The target is a bacterial DUF4258 domain-containing protein.

Target sequence: MNESCLSIKYTNHAIEFMAKRGITEEEVEFSILKGETIESYPEDKPFPSKLILTFVNGRPIHIVLARDEKSKKCFVVTAYEPTLDKFELNYKTRKRRL

Starting nanobody, numbered sequentially along the chain: QVQLQESGGGLVQAGGSLRLSCAASGRTFSDLSIGWFRQAPGKEREFVTAIGPGGGVLNYADSVKGRFTISRDNAKNTAYLQMNSLKPEDTAVYYCAGDDEGHLYNENAYDYWGQGTQVTVSS

Structure prediction before any mutation:
């Protein structure tokens, strides 16, 4: 994963979810730099987005990041800690609905 | 675990209005984003609109913008879809869905789904 962001903007929506999960902007920005893209959403509007997985101090973190490919501006859509009731042990594959 | 139940669907003439409700039980509704999706016969399910837990509207599909309004009442554990100026093209089964991860369009991220309510718009 080698895409870069010239700027990173947090929506109010993302801030609400980060606050509920105790996820800081530092952790998100670390995840953008070091994380693994595990899903892509090229049809997302206004810009395509992707799901990034990172572990910070052993804690799994998912980030949904939108990127304007022309300007290289990035927008954090949401961040959360994936759980094993929803994801397989690798935290990359969603479990089917039970 | 959350159970979602839609209501308010039915038959309406073109140009008319309907208000759909999405009632939640079992879990704190105020932690969820609520999305509305619809599926017309023979088509894939498509995003209509979504509202965040704080009441901010996240987006509307272009085909419904200006005609549909999403809202929520956290005290009643209910979200609403007000559908005005209905067109035959709006005929579909409408689903509400809940998501505590904050995704927008990714229907696979919505873990909680209602069974759907039919909206039929006649000319």
């Amino acid at each position: 994963m080698n895409e870069s962001c010239l700027s990173i903007k947090y929506t109010n929506h993302a801030i609400e979810f980060m606050a509920k999960r105790g996820i800081t902007e530092e952790e998100v920005e670390f995840s953008i730099l070091k994380g693994e893209t595990i899903e892509s959403y090229p049809e997302d509007k206004p810009f395509p987005s992707k799901l990034i997985l990172t572990f910070v101090n052993g804690r799994p973190i998912h980030i949904v990041l939108a990127r304007d490919e022309k300007s290289k501006k990035c927008f954090v859509v949401t961040a959360y800690e994936p759980t094993l009731d929803k994801f397989e042990l690798n935290y990359k594959t969603r479990k089917r609905r039970l | 675990q959350v159970q979602l139940q839609e209501s308010g669907g039915g038959l309406v003439q073109a140009g008319g209005s309907l208000r759909l409700s999405c009632a939640a039980s079992g879990r704190t509704f105020s932690d969820l984003s609520i999305g509305w999706f619809r599926q017309a016969p023979g088509k894939e399910r498509e995003f209509v609109t979504a509202i965040g837990p704080g009441g901010g509207v996240l987006n509307y599909a272009d085909s419904v913008k200006g005609r549909f309004t999403i809202s929520r009442d956290n005290a009643k554990n209910t979200a609403y879809l007000q559908m005005n100026s209905l067109k035959p093209e709006d005929t579909a089964v409408y689903y509400c869905a809940g998501d505590d991860e904050g995704h927008l369009y990714n229907e696979n991220a919505y873990d909680y789904w209602g069974q759907g309510t039919q909206v039929t718009v006649s000319s």

Every structure and binding effect described here is a computational prediction, not a measurement.

The first variant, S33T/H103N, ranks far worse than the starting design, which remains the template. In the template, S33 in CDR1 only grazes target H13 and F17, while H103 in CDR3 lies against target Y80 and hydrogen-bonds to it and to R94. The variant has no reliable bound model. Losing the histidine ring is a plausible cause, but this pair cannot separate the edits.

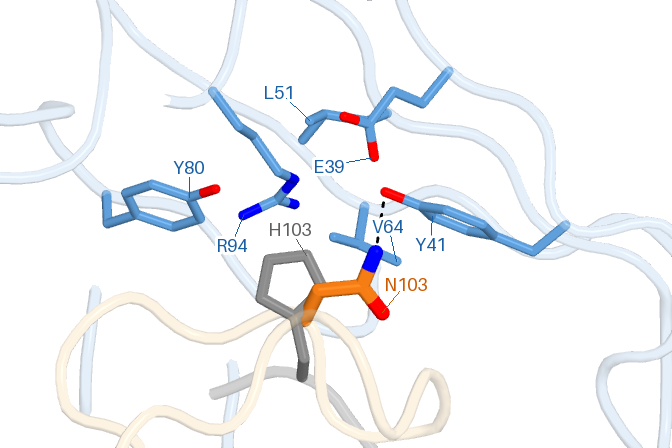
H103N near target Y80 and R94, with the old side chain gray, the new one orange and target residues blue. These views use one predicted model apiece and draw its polar contacts as dashes; the text follows the consensus of the predictions, so the two can differ.

N108R is predicted to diminish binding and is dropped. N108 in CDR3 makes only glancing contact with target R94 and R97. With arginine there, the nanobody cannot be placed confidently, so the contacts offer no explanation.

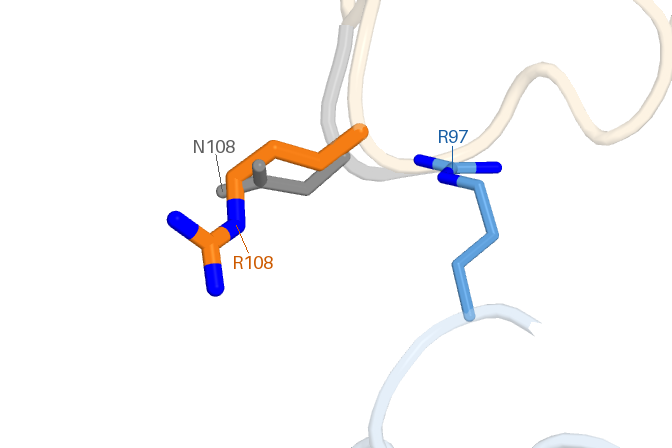
N108R beside target R97.

Y105Q/N108R ranks better and becomes the template. In CDR3, Y105 leans on target loop residues D44 and K45; the slimmer glutamine keeps the D44 contact and the hydrogen bond to the K45 backbone. R108 now forms a salt bridge with target E39. Elsewhere, binder G54 gains a backbone hydrogen bond to target E16, D62 pairs with target K45, and H103 meets target V64. Since N108R alone ranks worse, the gain seems to need Q105, by itself or together with the arginine.

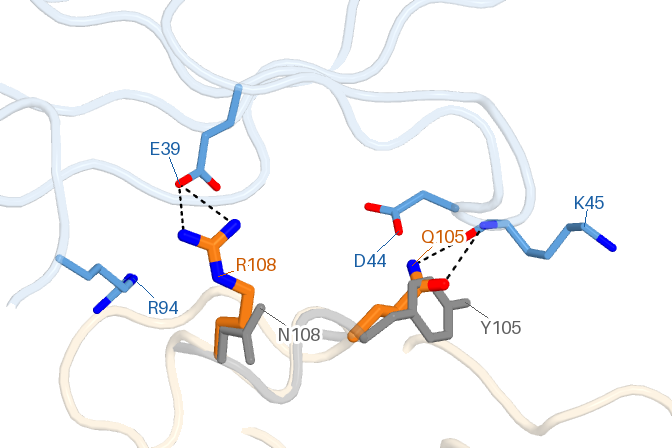
Y105Q/N108R with target E39, D44, K45 and R94.

E101Y scores below the template. E101 in CDR3 rests on target Y80, bonds to T78 through the backbone and forms salt bridges with K86 and R94. Tyrosine keeps the Y80 and T78 contacts, packs against K86 and hydrogen-bonds to T83, but that probably cannot make up for the missing charge. The salt bridges from binder D62 and R108 also go, as does the bond from H103 to target R94.

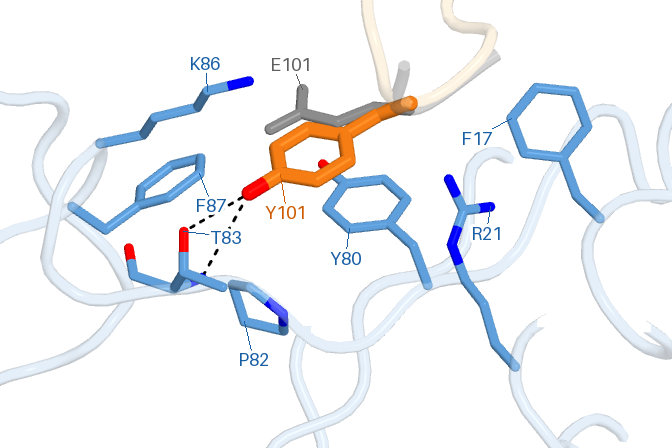
E101Y among target Y80, T83 and K86.

D31E/G52S is predicted to boost binding, and both edits are carried forward. In CDR1, the longer E31 retains the aspartate's salt bridge with target K20 and adds packing and a backbone hydrogen bond there. In CDR2, G52 hardly reaches target H13, whereas serine sits against it and makes a hydrogen bond. Either edit could be responsible, and the gain comes despite binder D62 losing its bridge to target K45.

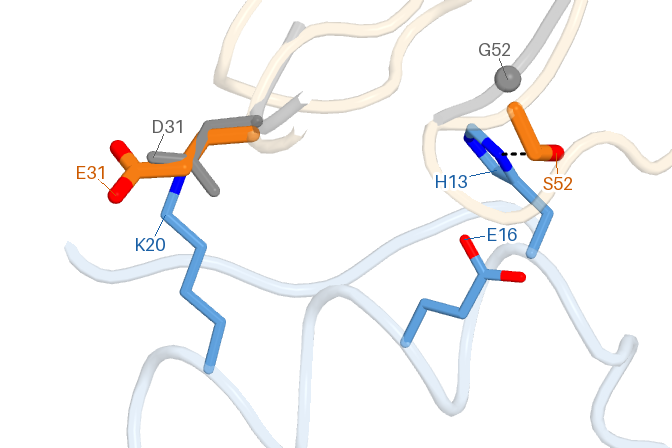
D31E/G52S with target H13, E16 and K20.

E101Y, made on this new template, ranks far worse. Tyrosine again contacts target T78, Y80, T83 and K86 but forfeits the salt bridges to K86 and R94, and binder L104 comes away from target H13. Seeing this in two backgrounds suggests that the basic patch prefers a carboxylate to an aromatic ring.

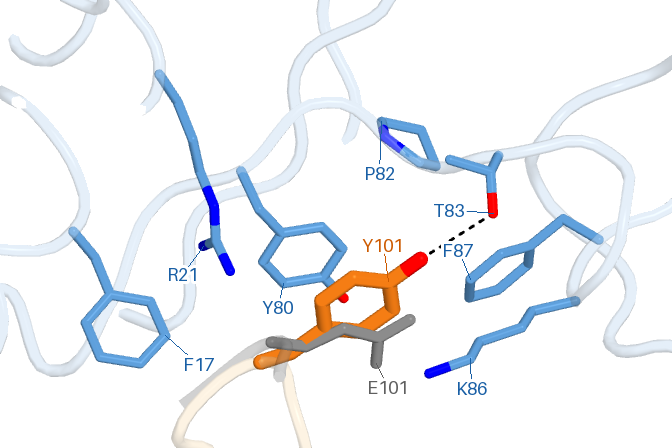
E101Y with target Y80, T83 and K86 nearby.

D100G/D111N is predicted to be very damaging. Both CDR3 aspartates pair with target K86; D111 also pairs with R97, and D100 has a backbone hydrogen bond to R21. No convincing complex emerges without them. Stripping negative charge from this basic surface is the likely problem, though glycine may also loosen the loop.

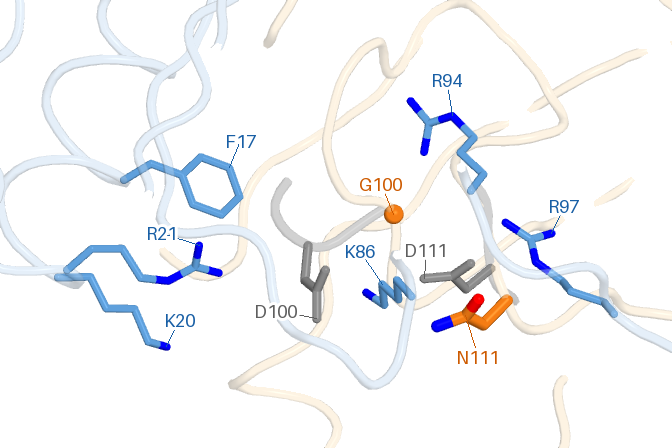
D100G/D111N near target R21, K86 and R97.

With E101M/Y110E, the design scores far below the template, and its binding mode is uncertain. Methionine cannot replace the salt bridges from E101 to target K86 and R94. Y110, also in CDR3, holds target R97 through a backbone hydrogen bond that glutamate could in principle keep. That points toward position 101, without clearing Y110E.

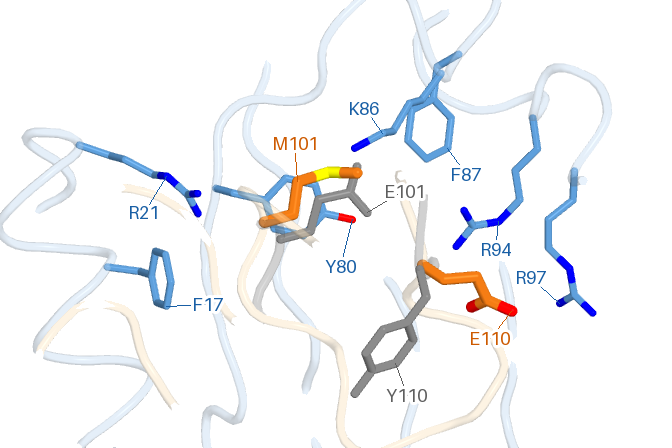
E101M/Y110E near target Y80, K86, R94 and R97.

G102R is predicted to diminish binding sharply. G102 brings the CDR3 backbone close enough to hydrogen-bond with target H13, and with arginine no dependable pose is found. There may be no room for a long side chain, or the loop may need a conformation that only glycine adopts easily.

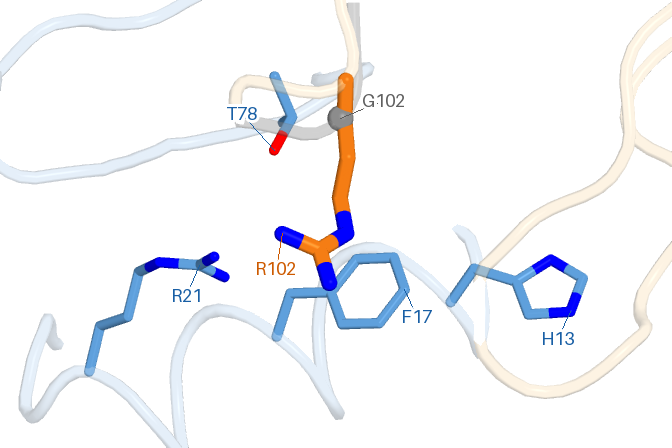
G102R near target H13, F17, R21 and T78.

D100R/H103V ranks far worse, again without a trustworthy complex. Arginine puts positive charge where D100 pairs with target K86. Valine removes the ring that fits against target V64 and Y80, and its side chain cannot hydrogen-bond to Y80. Either change could be enough.

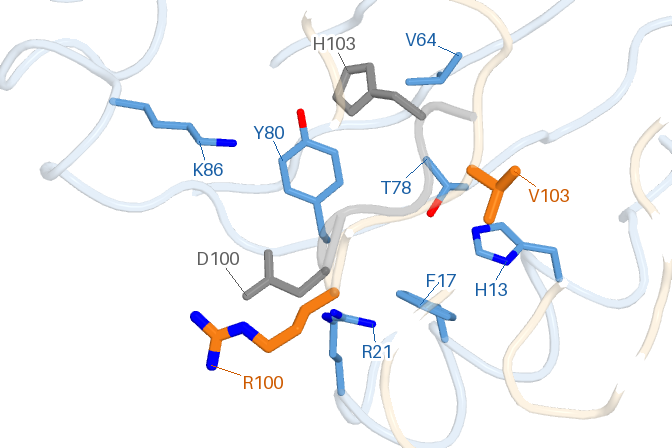
D100R/H103V near target R21, V64, Y80 and K86.

H103N on its own scores far below the template and leaves the pose unresolved. Asparagine can still make hydrogen bonds, so polarity alone appears insufficient: the size and flat face of histidine probably matter against target V64 and Y80. This edit could also account for the result of S33T/H103N.

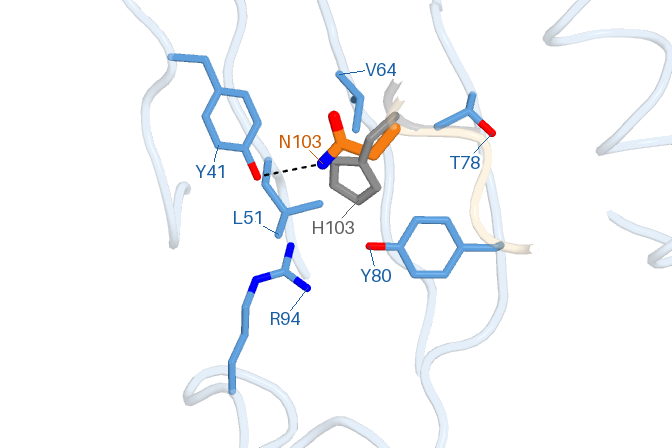
H103N near target Y41, V64 and Y80.

For E101D/Q105W, the prediction is a large loss of binding, with no reliable model to inspect. Aspartate keeps the charge but may be too short to span target K86 and R94. Tryptophan adds considerable bulk where Q105 nestles against the target's D44 and K45. The two effects cannot be told apart.

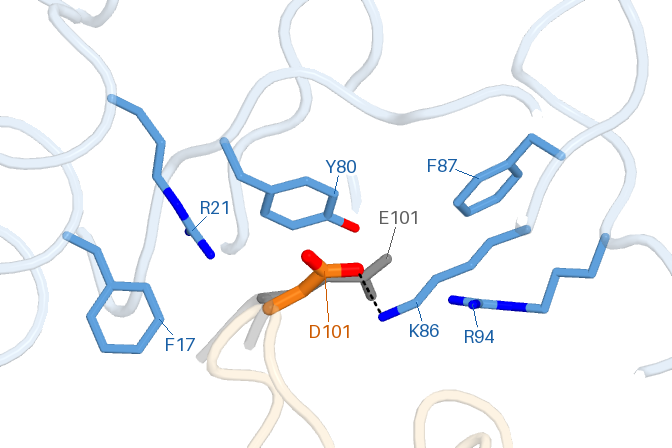
E101D near target Y80, K86 and R94.

G54I/E101R is predicted to be severely damaging and yields no well-defined complex. Arginine reverses the charge facing target K86 and R94, so repulsion is likely. Isoleucine could also disturb CDR2 where the G54 backbone bonds to target E16, but its share is unknown.

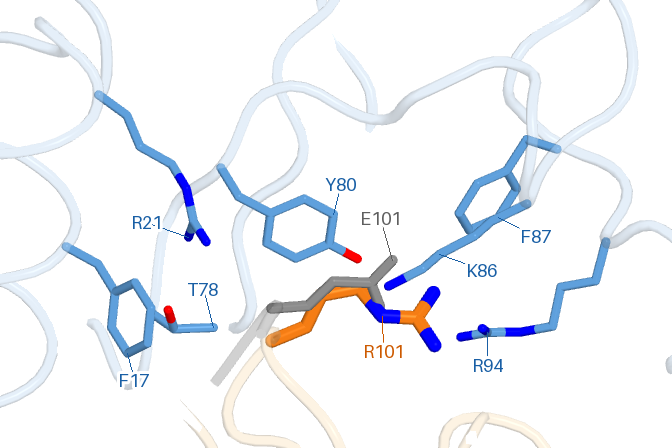
E101R near target Y80, K86 and R94.

N106R/Y110T ranks far worse. In CDR3, R106 gives up the asparagine's hydrogen bond to target Y41, though it packs against Y41, D44 and V64 and forms a salt bridge with D44. T110 preserves the backbone bond to target R97. Elsewhere, binder E101 and H103 gain some packing, but E101 loses target R94, N59 loses its bond to the target K45 backbone, and S52 no longer packs against target H13. The new salt bridge may therefore come at the cost of the wider fit, although either edit could cause the shift.

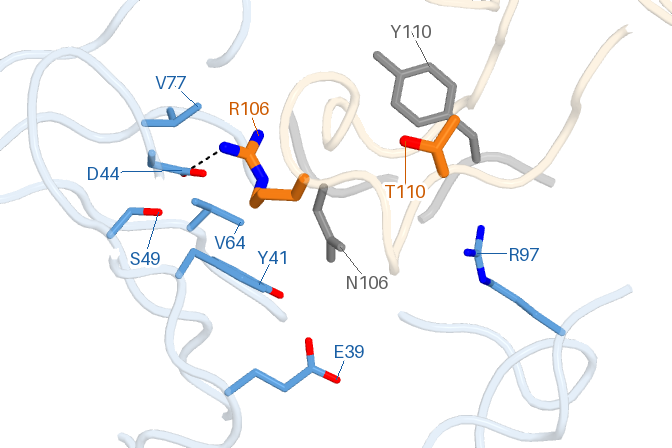
N106R/Y110T with target Y41, D44, V64 and R97.

D99N is predicted to be advantageous and joins the template. D99 in CDR3 only brushes target F17, and asparagine has no persistent target contact. Binder L104 gains packing against target V77, while H103 loses it against V64. These contacts do not explain the gain; removing a charge with no partner on the target may help the loop settle.

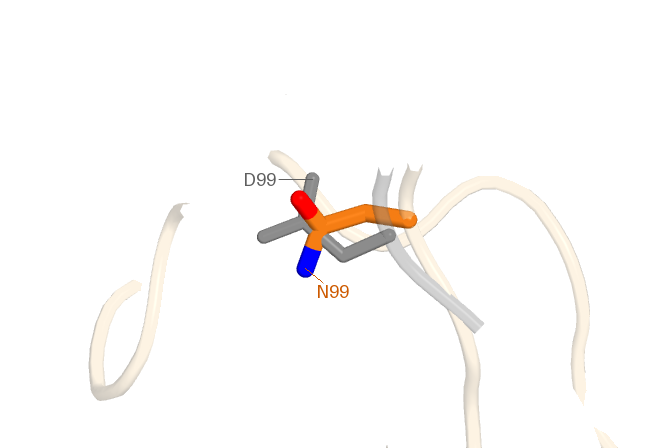
D99N, with no target residue close enough to be drawn.

L104V scores above the template and is kept. Leucine at this CDR3 position packs against target H13 and V77, while valine only skims them. Binder S52 also loses its packing against H13 but retains its hydrogen bond. Less contact is no obvious reason for a better rank; perhaps the shorter, branched side chain suits the loop's shape.

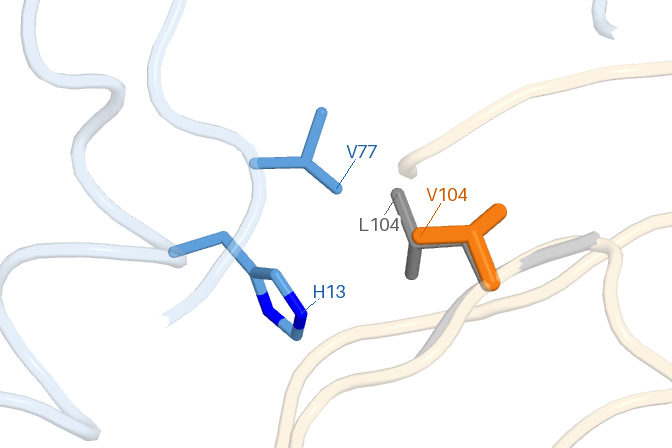
L104V with target H13 and V77.

The best design overall is thus D31E/G52S/D99N/L104V/Y105Q/N108R, which ranks far better than the start and has a confidently predicted interface.

Final sequence: QVQLQESGGGLVQAGGSLRLSCAASGRTFSELSIGWFRQAPGKEREFVTAISPGGGVLNYADSVKGRFTISRDNAKNTAYLQMNSLKPEDTAVYYCAGNDEGHVQNERAYDYWGQGTQVTVSS

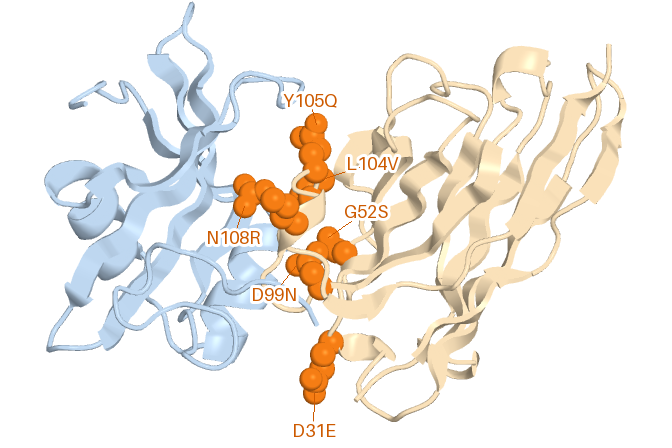
The final complex, with the target pale blue, the binder pale orange and side chains that differ from the start as orange spheres.

The predictions favor a binder whose CDR3 presents acidic side chains to the target's basic patch of K86, R94 and R97: aspartate at 100 and 111, and above all glutamate at 101. They favor glycine at 102, close to target H13, and histidine at 103, against target Y80. Further along the loop, the preferred set is a modest hydrophobic residue at 104, glutamine at 105 against target D44 and K45, asparagine at 106 on target Y41, and arginine at 108 facing target E39, this last favored only in the company of Q105. Neutral asparagine is preferred to aspartate at 99.

In CDR2, the models favor small residues along the target helix, with S52 bonding to H13, P53 resting on E16 and F17, and the G54 backbone bonding to E16. Binder E31 arrives together with S52, but its K20 contact is not among those of the final interface, so its value is less certain.

The predictions argue against neutralizing or reversing the acidic cluster, putting a large side chain at 102, or replacing the ring at 103. They also give no reward for extra contacts as such: tyrosine at 101 and arginine at 106 both find new partners in designs that rank worse, while the smaller valine at 104 ranks better.